# Reading an antibody interface with peptidyl-tRNA hydrolase

The starting design was an antibody Fv, a pair of heavy-chain (HC) and light-chain (LC) variable domains, modelled against a peptidyl-tRNA hydrolase from unclassified Candidatus Bathyarchaeota. Every structure and binding effect described here was computed, and none was measured.

Target sequence: MCIVLRMDLGMSTGKLIAQAAHAAVGASDLGKKENHKAWRNWRDKGAKKVSLEAESLKELKELQSKAVDLDIVNIIIQDAGHTEVPTGTITALGLGPDKSDLLDKVTGSLPLI

Starting design: VH: EVQLQQSGAELVKPGASVKLSCTASGFSVADDATHWVKQRPEQGLEWIGRIDLKDDTLKYDPKFQGKATITADTSSNSAYLQLSSLTSEDTAVYYCSRDWGAIKAAYWGQGTLVTVSA VL: DIQMTQSPSSLSASLGGKVTITCKASQDVTLLLAWYQHKPGKGPRLLIHYVDELNPGIPSRFSGSGSGRDYSFSISNLEPEDIATYYCLQHLKGYTFGGGTKLEIK

The predicted pose of the binder on its target:
């Protein structure tokens, strides 16, 4: 599972962690429903998550499009609206769970957090 | 200028097959995905499938499995839709469409009318 | 399969007016929704992608909004050239068009 966070929004560490948690839960729930075999394998092997950086909304949308084209489970996280970012702001993208080599086709060039 | 030129209208008999073409200009058929879309008379648009040579993927809507075959040829810069075992249900206009990166079905051909008549 | 329910199936409006068309998905389509204009004898034309992003060359009187399962498309300051059929498209899982909305201007 890869979690891509928008680093251009100036979110605090606590906000970043909350958005990453939303992405992890959402991607796991979708993976369980739509890619159960990969999800089961991921759960049995410790549910590994990798956190990555995106510099813009445009980059995050491009990553989502690549994931869709490769049949990778994906979820967009929109914030409910607090003083840090406007309501409905796209803050994170959850990818997978899936095979590492498939996820690398989408995220392999992104910096780790 | 990005353009998709589709082959001319077809009049075919039930049980036959037909192969439609969609020729790209201003870009390569290998650079992004090509879609095929069906529109029956006075009906809405139905997605048939897509081919993407860049990631070597080919996808069909389940309703068109066994009916439609999508191919592409970089030497002619064209995508193709073959329809088999034609029936009156296959009488429609068929469109090709092309992605532009993350923007799906961004460019469209003019459509090809296929008429299946005894 | 994701079902797309587009409403209304037809509508009639006056020049200079405003219309709104809706699409409801059977599941969350995660903002992967586009709007197309289709005129007889021509291929469809992309108006809006990713819910609210205008395609280059499309007038700002076209707009979109929505999230989750519920999406809307509006045309303000209606012009005679807007007579067409309009379709939404989801592209999260496969590609599903809405049933279409025929717009007439009286």
């Amino acid at each position: 599972m890869c979690i891509v966070l928008r680093m251009d929004l100036g979110m605090s560490t606590g906000k970043l962690i909350a958005q990453a948690a939303h992405a992890a839960v959402g991607a796991s729930d979708l993976g369980k429903k739509e890619n159960h075999k990969a999800w089961r394998n991921w759960r049995d092997k410790g549910a590994k998550k990798v956190s990555l950086e995106a510099e813009s909304l445009k980059e995050l949308k491009e990553l989502q499009s690549k994931a869709v084209d490769l049949d990778i489970v994906n979820i967009i996280i929109q914030d409910a609206g607090h003083t840090e970012v406007p309501t409905g702001t796209i803050t994170a993208l959850g990818l997978g769970p899936d095979k590492s080599d498939l996820l690398d086709k989408v995220t392999g060039s992104l910096p780790l957090i | 200028e990005v353009q998709l030129q589709q082959s001319g209208a077809e009049l075919v008999k039930p049980g036959a097959s037909v192969k439609l073409s969609c020729t790209a200009s201003g870009f390569s058929v290998a650079d992004d995905a090509t879609h095929w879309v069906k529109q029956r008379p006075e009906q809405g648009l139905e997605w048939i499938g897509r081919i993407d040579l860049k990631d070597d993927t080919l996808k069909y809507d389940p309703k068109f499995q066994g009916k439609a075959t999508i191919t592409a040829d970089t030497s002619s810069n064209s995508a193709y839709l073959q329809l088999s075992s034609l029936t009156s249900e296959d009488t429609a206009v068929y469109y090709c469409s092309r992605d532009w990166g993350a923007i799906k079905a961004a460019y469209w051909g003019q459509g090809t009318l296929v008429t299946v008549s005894a | 399969d994701i079902q797309m329910t587009q409403s209304p199936s037809s509508l009639s409006a006056s020049l200079g007016g405003k219309v709104t068309i809706t699409c409801k998905a059977s599941q969350d389509v995660t903002l992967l929704l586009a709007w197309y204009q289709h005129k007889p004898g021509k291929g469809p034309r992309l108006l809006i992608h990713y819910v609210d992003e205008l395609n280059p060359g499309i007038p700002s009187r076209f707009s979109g909004s929505g999230s989750g399962r519920d999406y809307s498309f509006s045309i303000s300051n209606l012009e005679p050239e807007d007579i067409a059929t309009y379709y939404c498209l989801q592209h999260l899982k496969g590609y599903t068009f809405g049933g279409g909305t025929k717009l007439e201007i009286k």

Numbering runs sequentially along each chain rather than following an antibody scheme. Binder residues carry HC or LC, and unprefixed residues belong to the target.

The Fv sat across a target helix and the neighbouring strand. The heavy chain supplied positive charge: HC R50 and HC K104 formed salt bridges with D69, HC K59 paired with D71, and HC K104 also hydrogen-bonded to S65. The light chain gathered around Q64, which hydrogen-bonded to LC T30 and LC Y50 and touched LC L32. Nearby, LC Y50 rested on K61, LC E53 paired with that lysine, and LC L31 lay against Q78 and I90.

Each variant was compared with the baseline, the best design up to that point.

## 1. HC G101→D

HC G101→D made a far poorer predicted binder. The glycine, in CDR-H3, had only grazed S65, and with aspartate the model found no reliable placement for the Fv. Glycine fits tight spaces and unusual backbone angles, so the swap may have crowded or distorted the loop, or put negative charge too near D69. The starting design stayed the baseline.

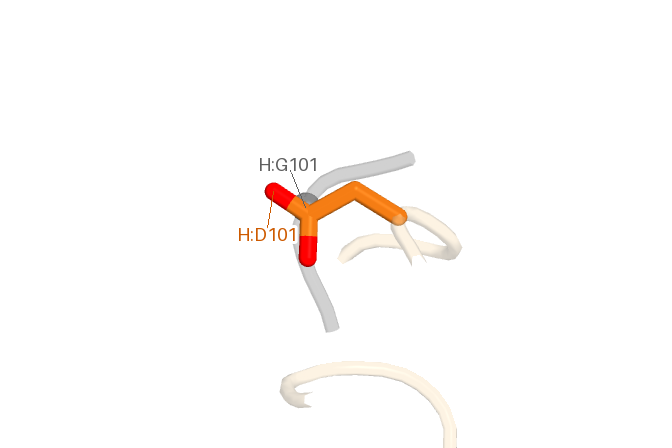
HC G101→D has no target residue near enough to draw; close-ups show the old side chain in gray, the new one in orange and target residues in blue. Only one of the repeated predictions is pictured each time, with dashes for its possible hydrogen bonds; only those that persist from model to model count as bonds in the text.

## 2. LC L32→H

With LC L32→H, the modelled interaction got weaker. In CDR-L1, histidine kept leucine's contact with Q64 and added S65, but the pose shifted. LC Y50 lost its hydrogen bond to Q64, LC L31 left Q78, and HC D99 came close to the similarly charged D69. LC L92 now touched Q64, yet the polar ring seemed to disturb more than it added, and the swap was dropped.

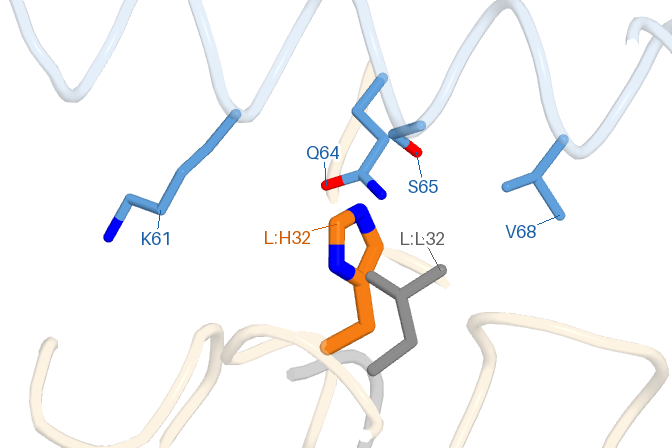
LC L32→H is shown with target K61, Q64, S65 and V68.

## 3. LC L92→V

Predicted binding was essentially unchanged by LC L92→V. Both side chains at this CDR-L3 position merely brushed V68 and N74, so shortening the leucine probably cost little. A hydrogen bond appeared between LC Q27 and E34 without evident benefit, and leucine was retained.

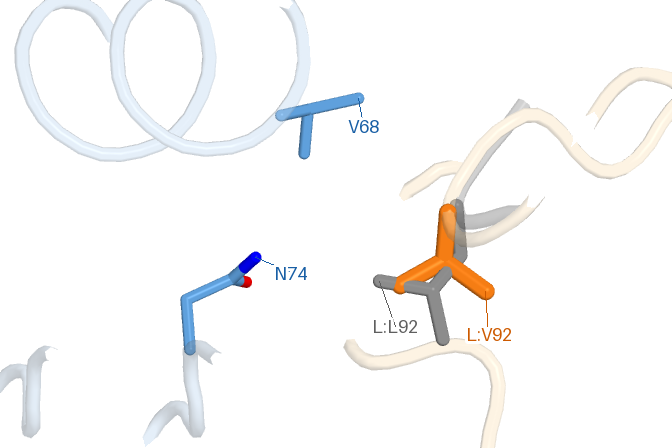
LC L92→V appears beside target V68 and N74.

## 4. HC D55→I

HC D55→I was expected to help, and became the baseline. The CDR-H2 aspartate had hardly reached D69 and L70, whereas isoleucine settled against both. The likely benefit was twofold: a negative charge left an acidic neighbourhood, and a nonpolar side chain met the target's leucine. In this model HC R50 also traded its salt bridge with D69 for a hydrogen bond to that residue's backbone.

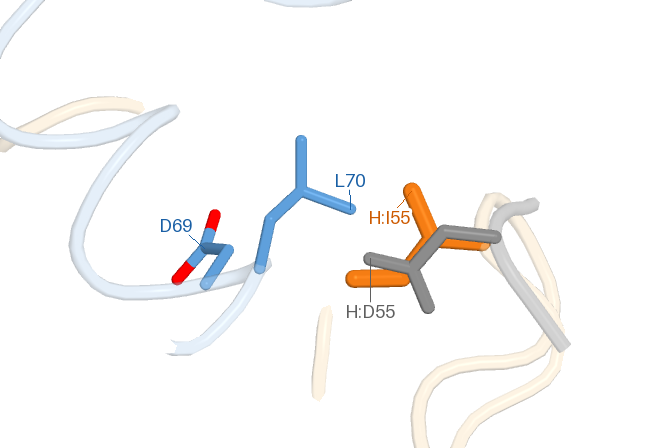
HC D55→I is drawn with target D69 and L70.

## 5. LC L92→R

LC L92→R improved predicted binding and was carried forward. Where leucine had skimmed V68 and N74, arginine reached L30 and formed a salt bridge with E34. Its neighbour LC K93, which had paired with E34 in the baseline, now simply leaned against it. Since valine had made no difference here, the gain plausibly came from arginine's length and positive tip.

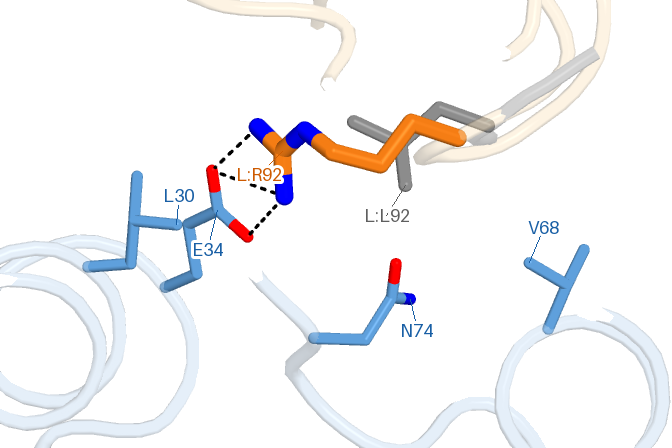
LC L92→R is shown with target L30, E34, V68 and N74.

## 6. LC T30→M

The modelled interaction got much stronger with LC T30→M, which joined the baseline. In CDR-L1, threonine had touched I75 and hydrogen-bonded to Q64 through both backbone and side chain. Methionine kept the backbone bond and spread across I75 and I76, while LC Y50 gained packing against Q64. Covering this hydrophobic stretch of strand with a long, flexible side chain apparently outweighed the loss of the hydroxyl.

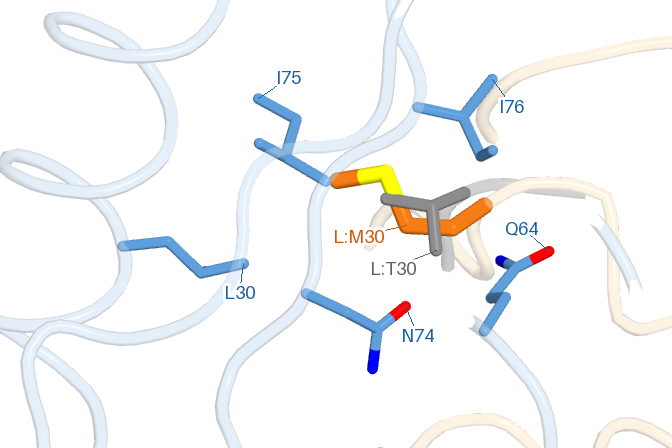
LC T30→M appears with target L30, Q64, N74, I75 and I76.

## 7. LC Y50→A

By the model, LC Y50→A was far less likely to bind. The CDR-L2 tyrosine had lain against K61 and Q64 and hydrogen-bonded to the latter, while alanine scarcely reached K61. LC L31 picked up I76, but that apparently could not replace the missing side chain. Because ring and hydroxyl went together, this variant alone could not say which mattered. Tyrosine stayed.

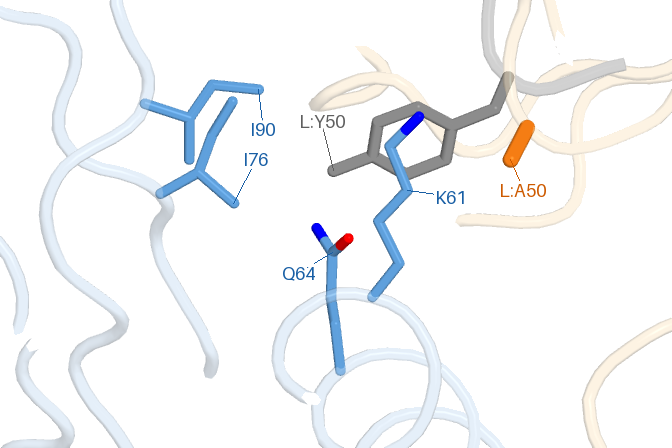
LC Y50→A is drawn with target K61, Q64, I76 and I90.

## 8. LC Y50→E

LC Y50→E was expected to hurt and was set aside. Glutamate might look a natural partner for K61, but it only packed against the lysine and formed no salt bridge. The tyrosine's contacts with Q64 disappeared, as did the contact between LC L31 and Q78. An opposite charge nearby seemed a poor substitute for a broad ring.

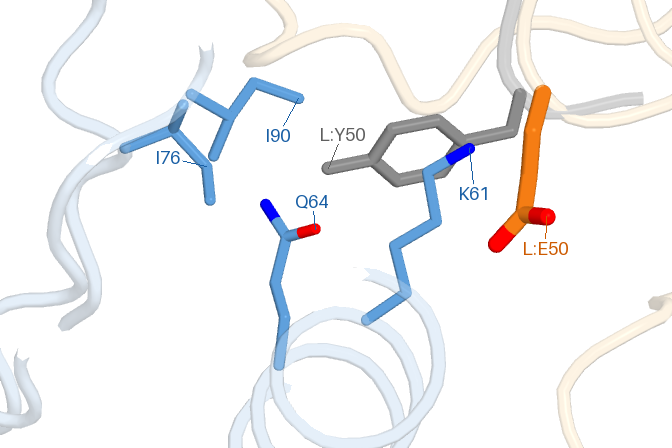
LC Y50→E is shown beside target K61, Q64, I76 and I90.

## 9. LC Y50→F

LC Y50→F left predicted binding about the same. Phenylalanine stayed against K61 and touched I90, while giving up both the packing and the hydrogen bond at Q64. Set beside alanine and glutamate, this suggested that the aromatic ring mattered and the hydroxyl was dispensable. With no clear gain, the baseline kept tyrosine.

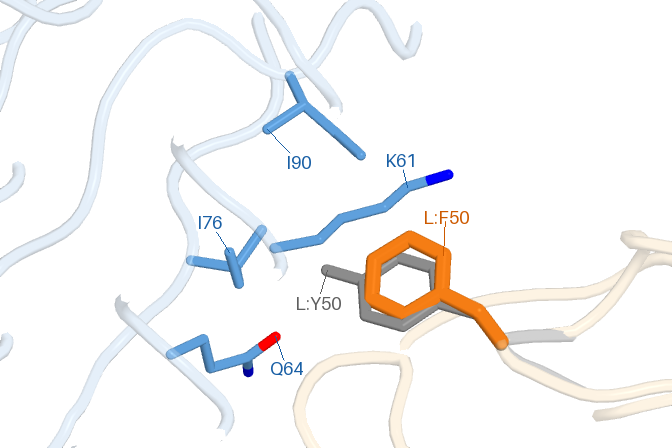
LC Y50→F appears with target K61, Q64, I76 and I90.

## 10. LC Y95→R

The model saw no real change in binding from LC Y95→R. The CDR-L3 tyrosine had been at the very edge of D69, and arginine made no lasting contact with the target. Positive charge near an acidic patch apparently offered little unless it found a partner. The swap was not kept.

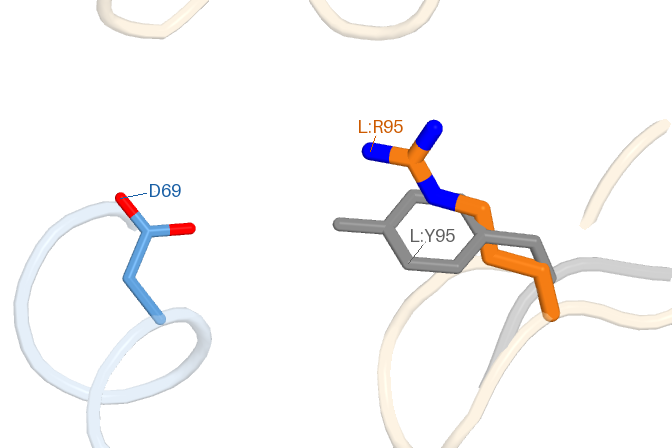
LC Y95→R is drawn with target D69.

## 11. LC K93→R

LC K93→R was neither a better nor a poorer predicted binder. The lysine, in CDR-L3, now barely met E34, whereas arginine lay against it and formed a salt bridge. LC R92 already paired with that glutamate, so a further positive partner may have been redundant. Lysine remained in the baseline.

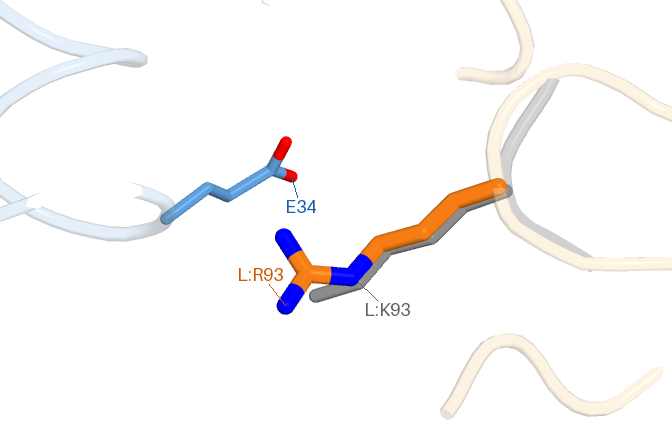
LC K93→R is shown with target E34.

## 12. LC M30→V

Predicted binding was sharply reduced by LC M30→V, so methionine stayed. Valine kept the backbone hydrogen bond to Q64 and still touched I75 and I76, so the contacts alone did not explain the drop. Both valine and the original threonine are short and branch next to the backbone, which suggests that methionine's reach and flexibility mattered more than simple hydrophobicity.

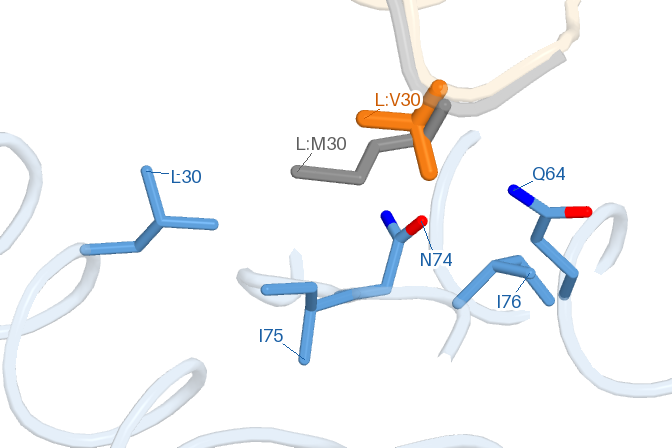
LC M30→V appears with target L30, Q64, N74, I75 and I76.

## 13. LC L32→P

LC L32→P produced a poorer predicted binder and was discarded. Proline touched Q64, as leucine had, and added I76. LC L31 also reached I76, HC R50 packed against D69, and the LC H91 backbone hydrogen-bonded to Q64. However, LC M30 lost its own backbone bond to Q64. Proline's rigid ring may have reshaped CDR-L1; as with histidine, extra contacts came with a disturbed arrangement around Q64.

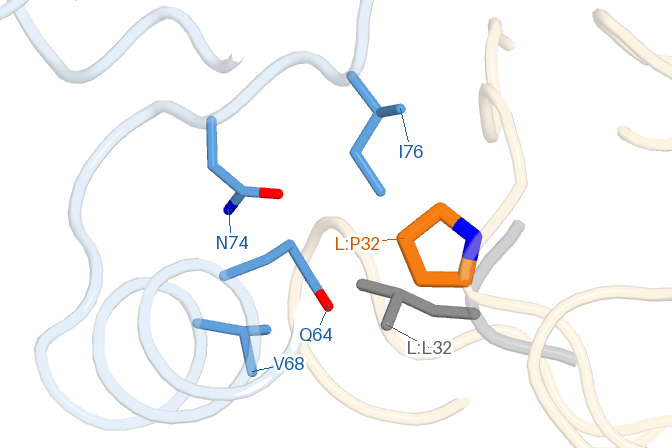
LC L32→P is drawn with target Q64, V68, N74 and I76.

## 14. LC Y50→R

The modelled interaction weakened with LC Y50→R. Arginine lay along K61 and hydrogen-bonded to its backbone, but the Q64 contacts went, and LC L31 slipped off Q78. Positive charge beside a lysine may have added a penalty, though the similar result with glutamate pointed to the missing ring as the shared cause. The baseline was unaltered.

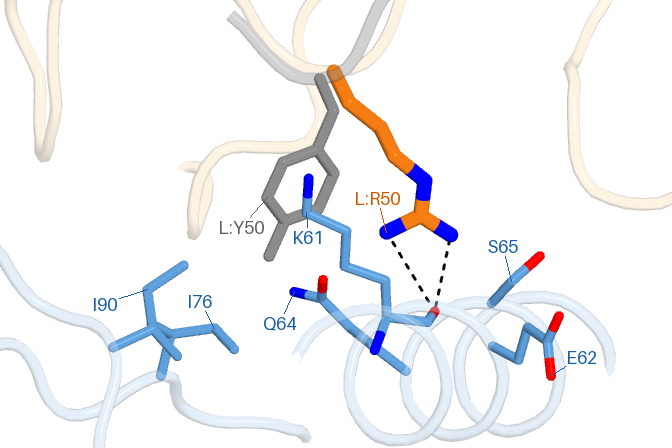
LC Y50→R is shown with target K61, E62, Q64, S65, I76 and I90.

## 15. LC Y50→L

LC Y50→L was expected to hurt badly and was not adopted. Leucine touched K61 and gained a backbone hydrogen bond with it, but lost Q64, while LC L31 moved from Q78 to I76. The heavy chain changed too: HC A102 met E62 and replaced HC K104 as the hydrogen-bond partner of S65, and HC D52 drew away from the like charge of D69. A branched hydrophobic side chain apparently could not hold the interface as a flat aromatic one did.

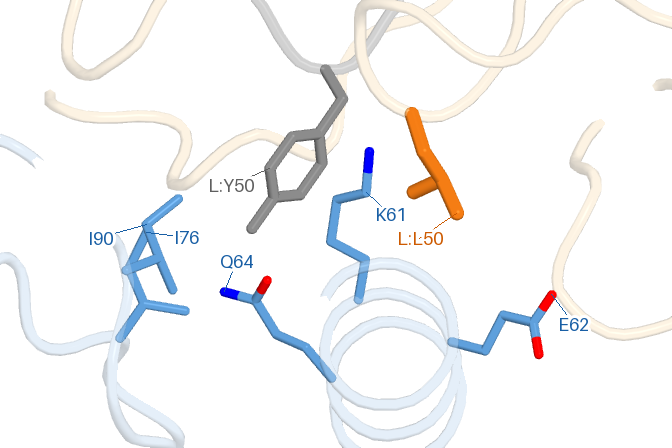
LC Y50→L appears with target K61, E62, Q64, I76 and I90.

## 16. LC Y95→H

With LC Y95→H, predicted binding held roughly level. Histidine lost the tyrosine's faint touch on D69 and found no consistent partner, while LC R92 regained contact with L30. Together with the arginine variant, this suggested that LC position 95 contributed little directly. Tyrosine was left in place.

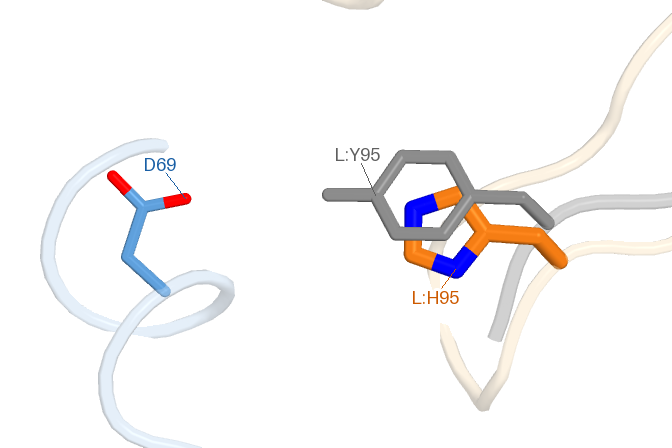
LC Y95→H is drawn beside target D69.

## 17. HC K59→R

HC K59→R was expected neither to help nor to hurt. Lysine and arginine at this CDR-H2 position each formed a salt bridge with D71, so either positive group seemed adequate. The baseline kept lysine.

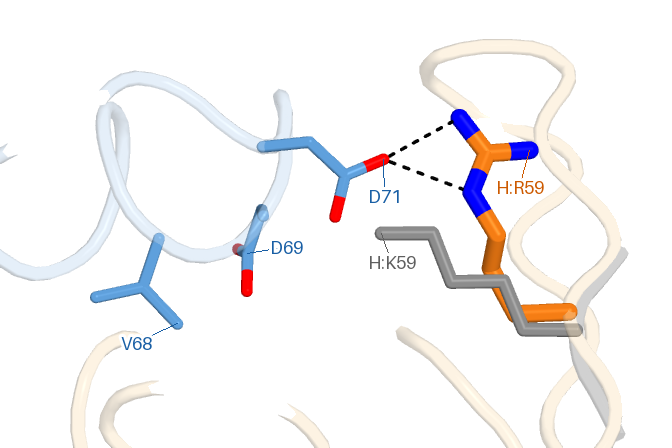
HC K59→R is shown with target V68, D69 and D71.

## The final design and what the target favors

The best design was variant 6, carrying HC D55→I + LC L92→R + LC T30→M. It was a far better predicted binder than the start, with a confidently modelled interface.

Final design: VH: EVQLQQSGAELVKPGASVKLSCTASGFSVADDATHWVKQRPEQGLEWIGRIDLKIDTLKYDPKFQGKATITADTSSNSAYLQLSSLTSEDTAVYYCSRDWGAIKAAYWGQGTLVTVSA VL: DIQMTQSPSSLSASLGGKVTITCKASQDVMLLLAWYQHKPGKGPRLLIHYVDELNPGIPSRFSGSGSGRDYSFSISNLEPEDIATYYCLQHRKGYTFGGGTKLEIK

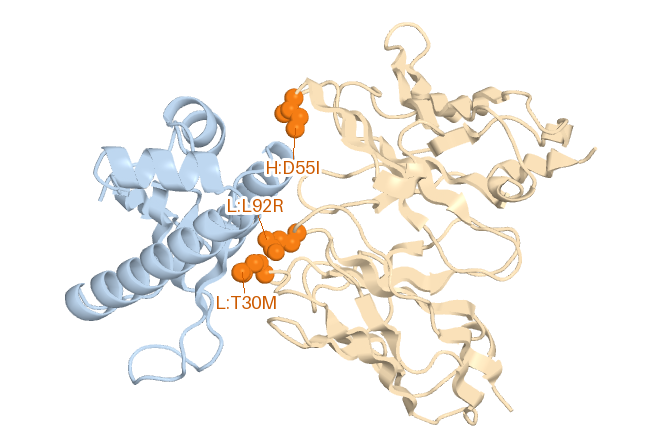
The whole final complex is shown with the target in pale blue, the binder in pale orange and the side chains that differ from the start as orange spheres.

On the light chain, the predictions favored shape as much as chemistry. The largest gain came from a long, flexible methionine at LC 30, covering I75 and I76 while its backbone bonded to Q64. LC 50 needed an aromatic ring against K61, either tyrosine or phenylalanine, and LC 32 did best as leucine against Q64. LC L31 on Q78 and I90, and LC E53 paired with K61, completed this side but were never swapped.

The target's acidic residues were met by positive side chains that could reach them: arginine at LC 92 for E34, lysine or arginine at HC 59 for D71, and the untested HC R50 and HC K104, both salt-bridged to D69 in the final model. Beside D69 and L70, the predictions preferred nonpolar isoleucine to aspartate at HC 55. HC D52 and HC D99 still lay near D69, a possible repulsion that went unexplored.

Arginine at LC 93 or LC 95 brought no predicted gain. The predictions argued against aspartate in place of HC G101, short branched residues at LC 30, histidine or proline at LC 32, and every non-aromatic residue tried at LC 50.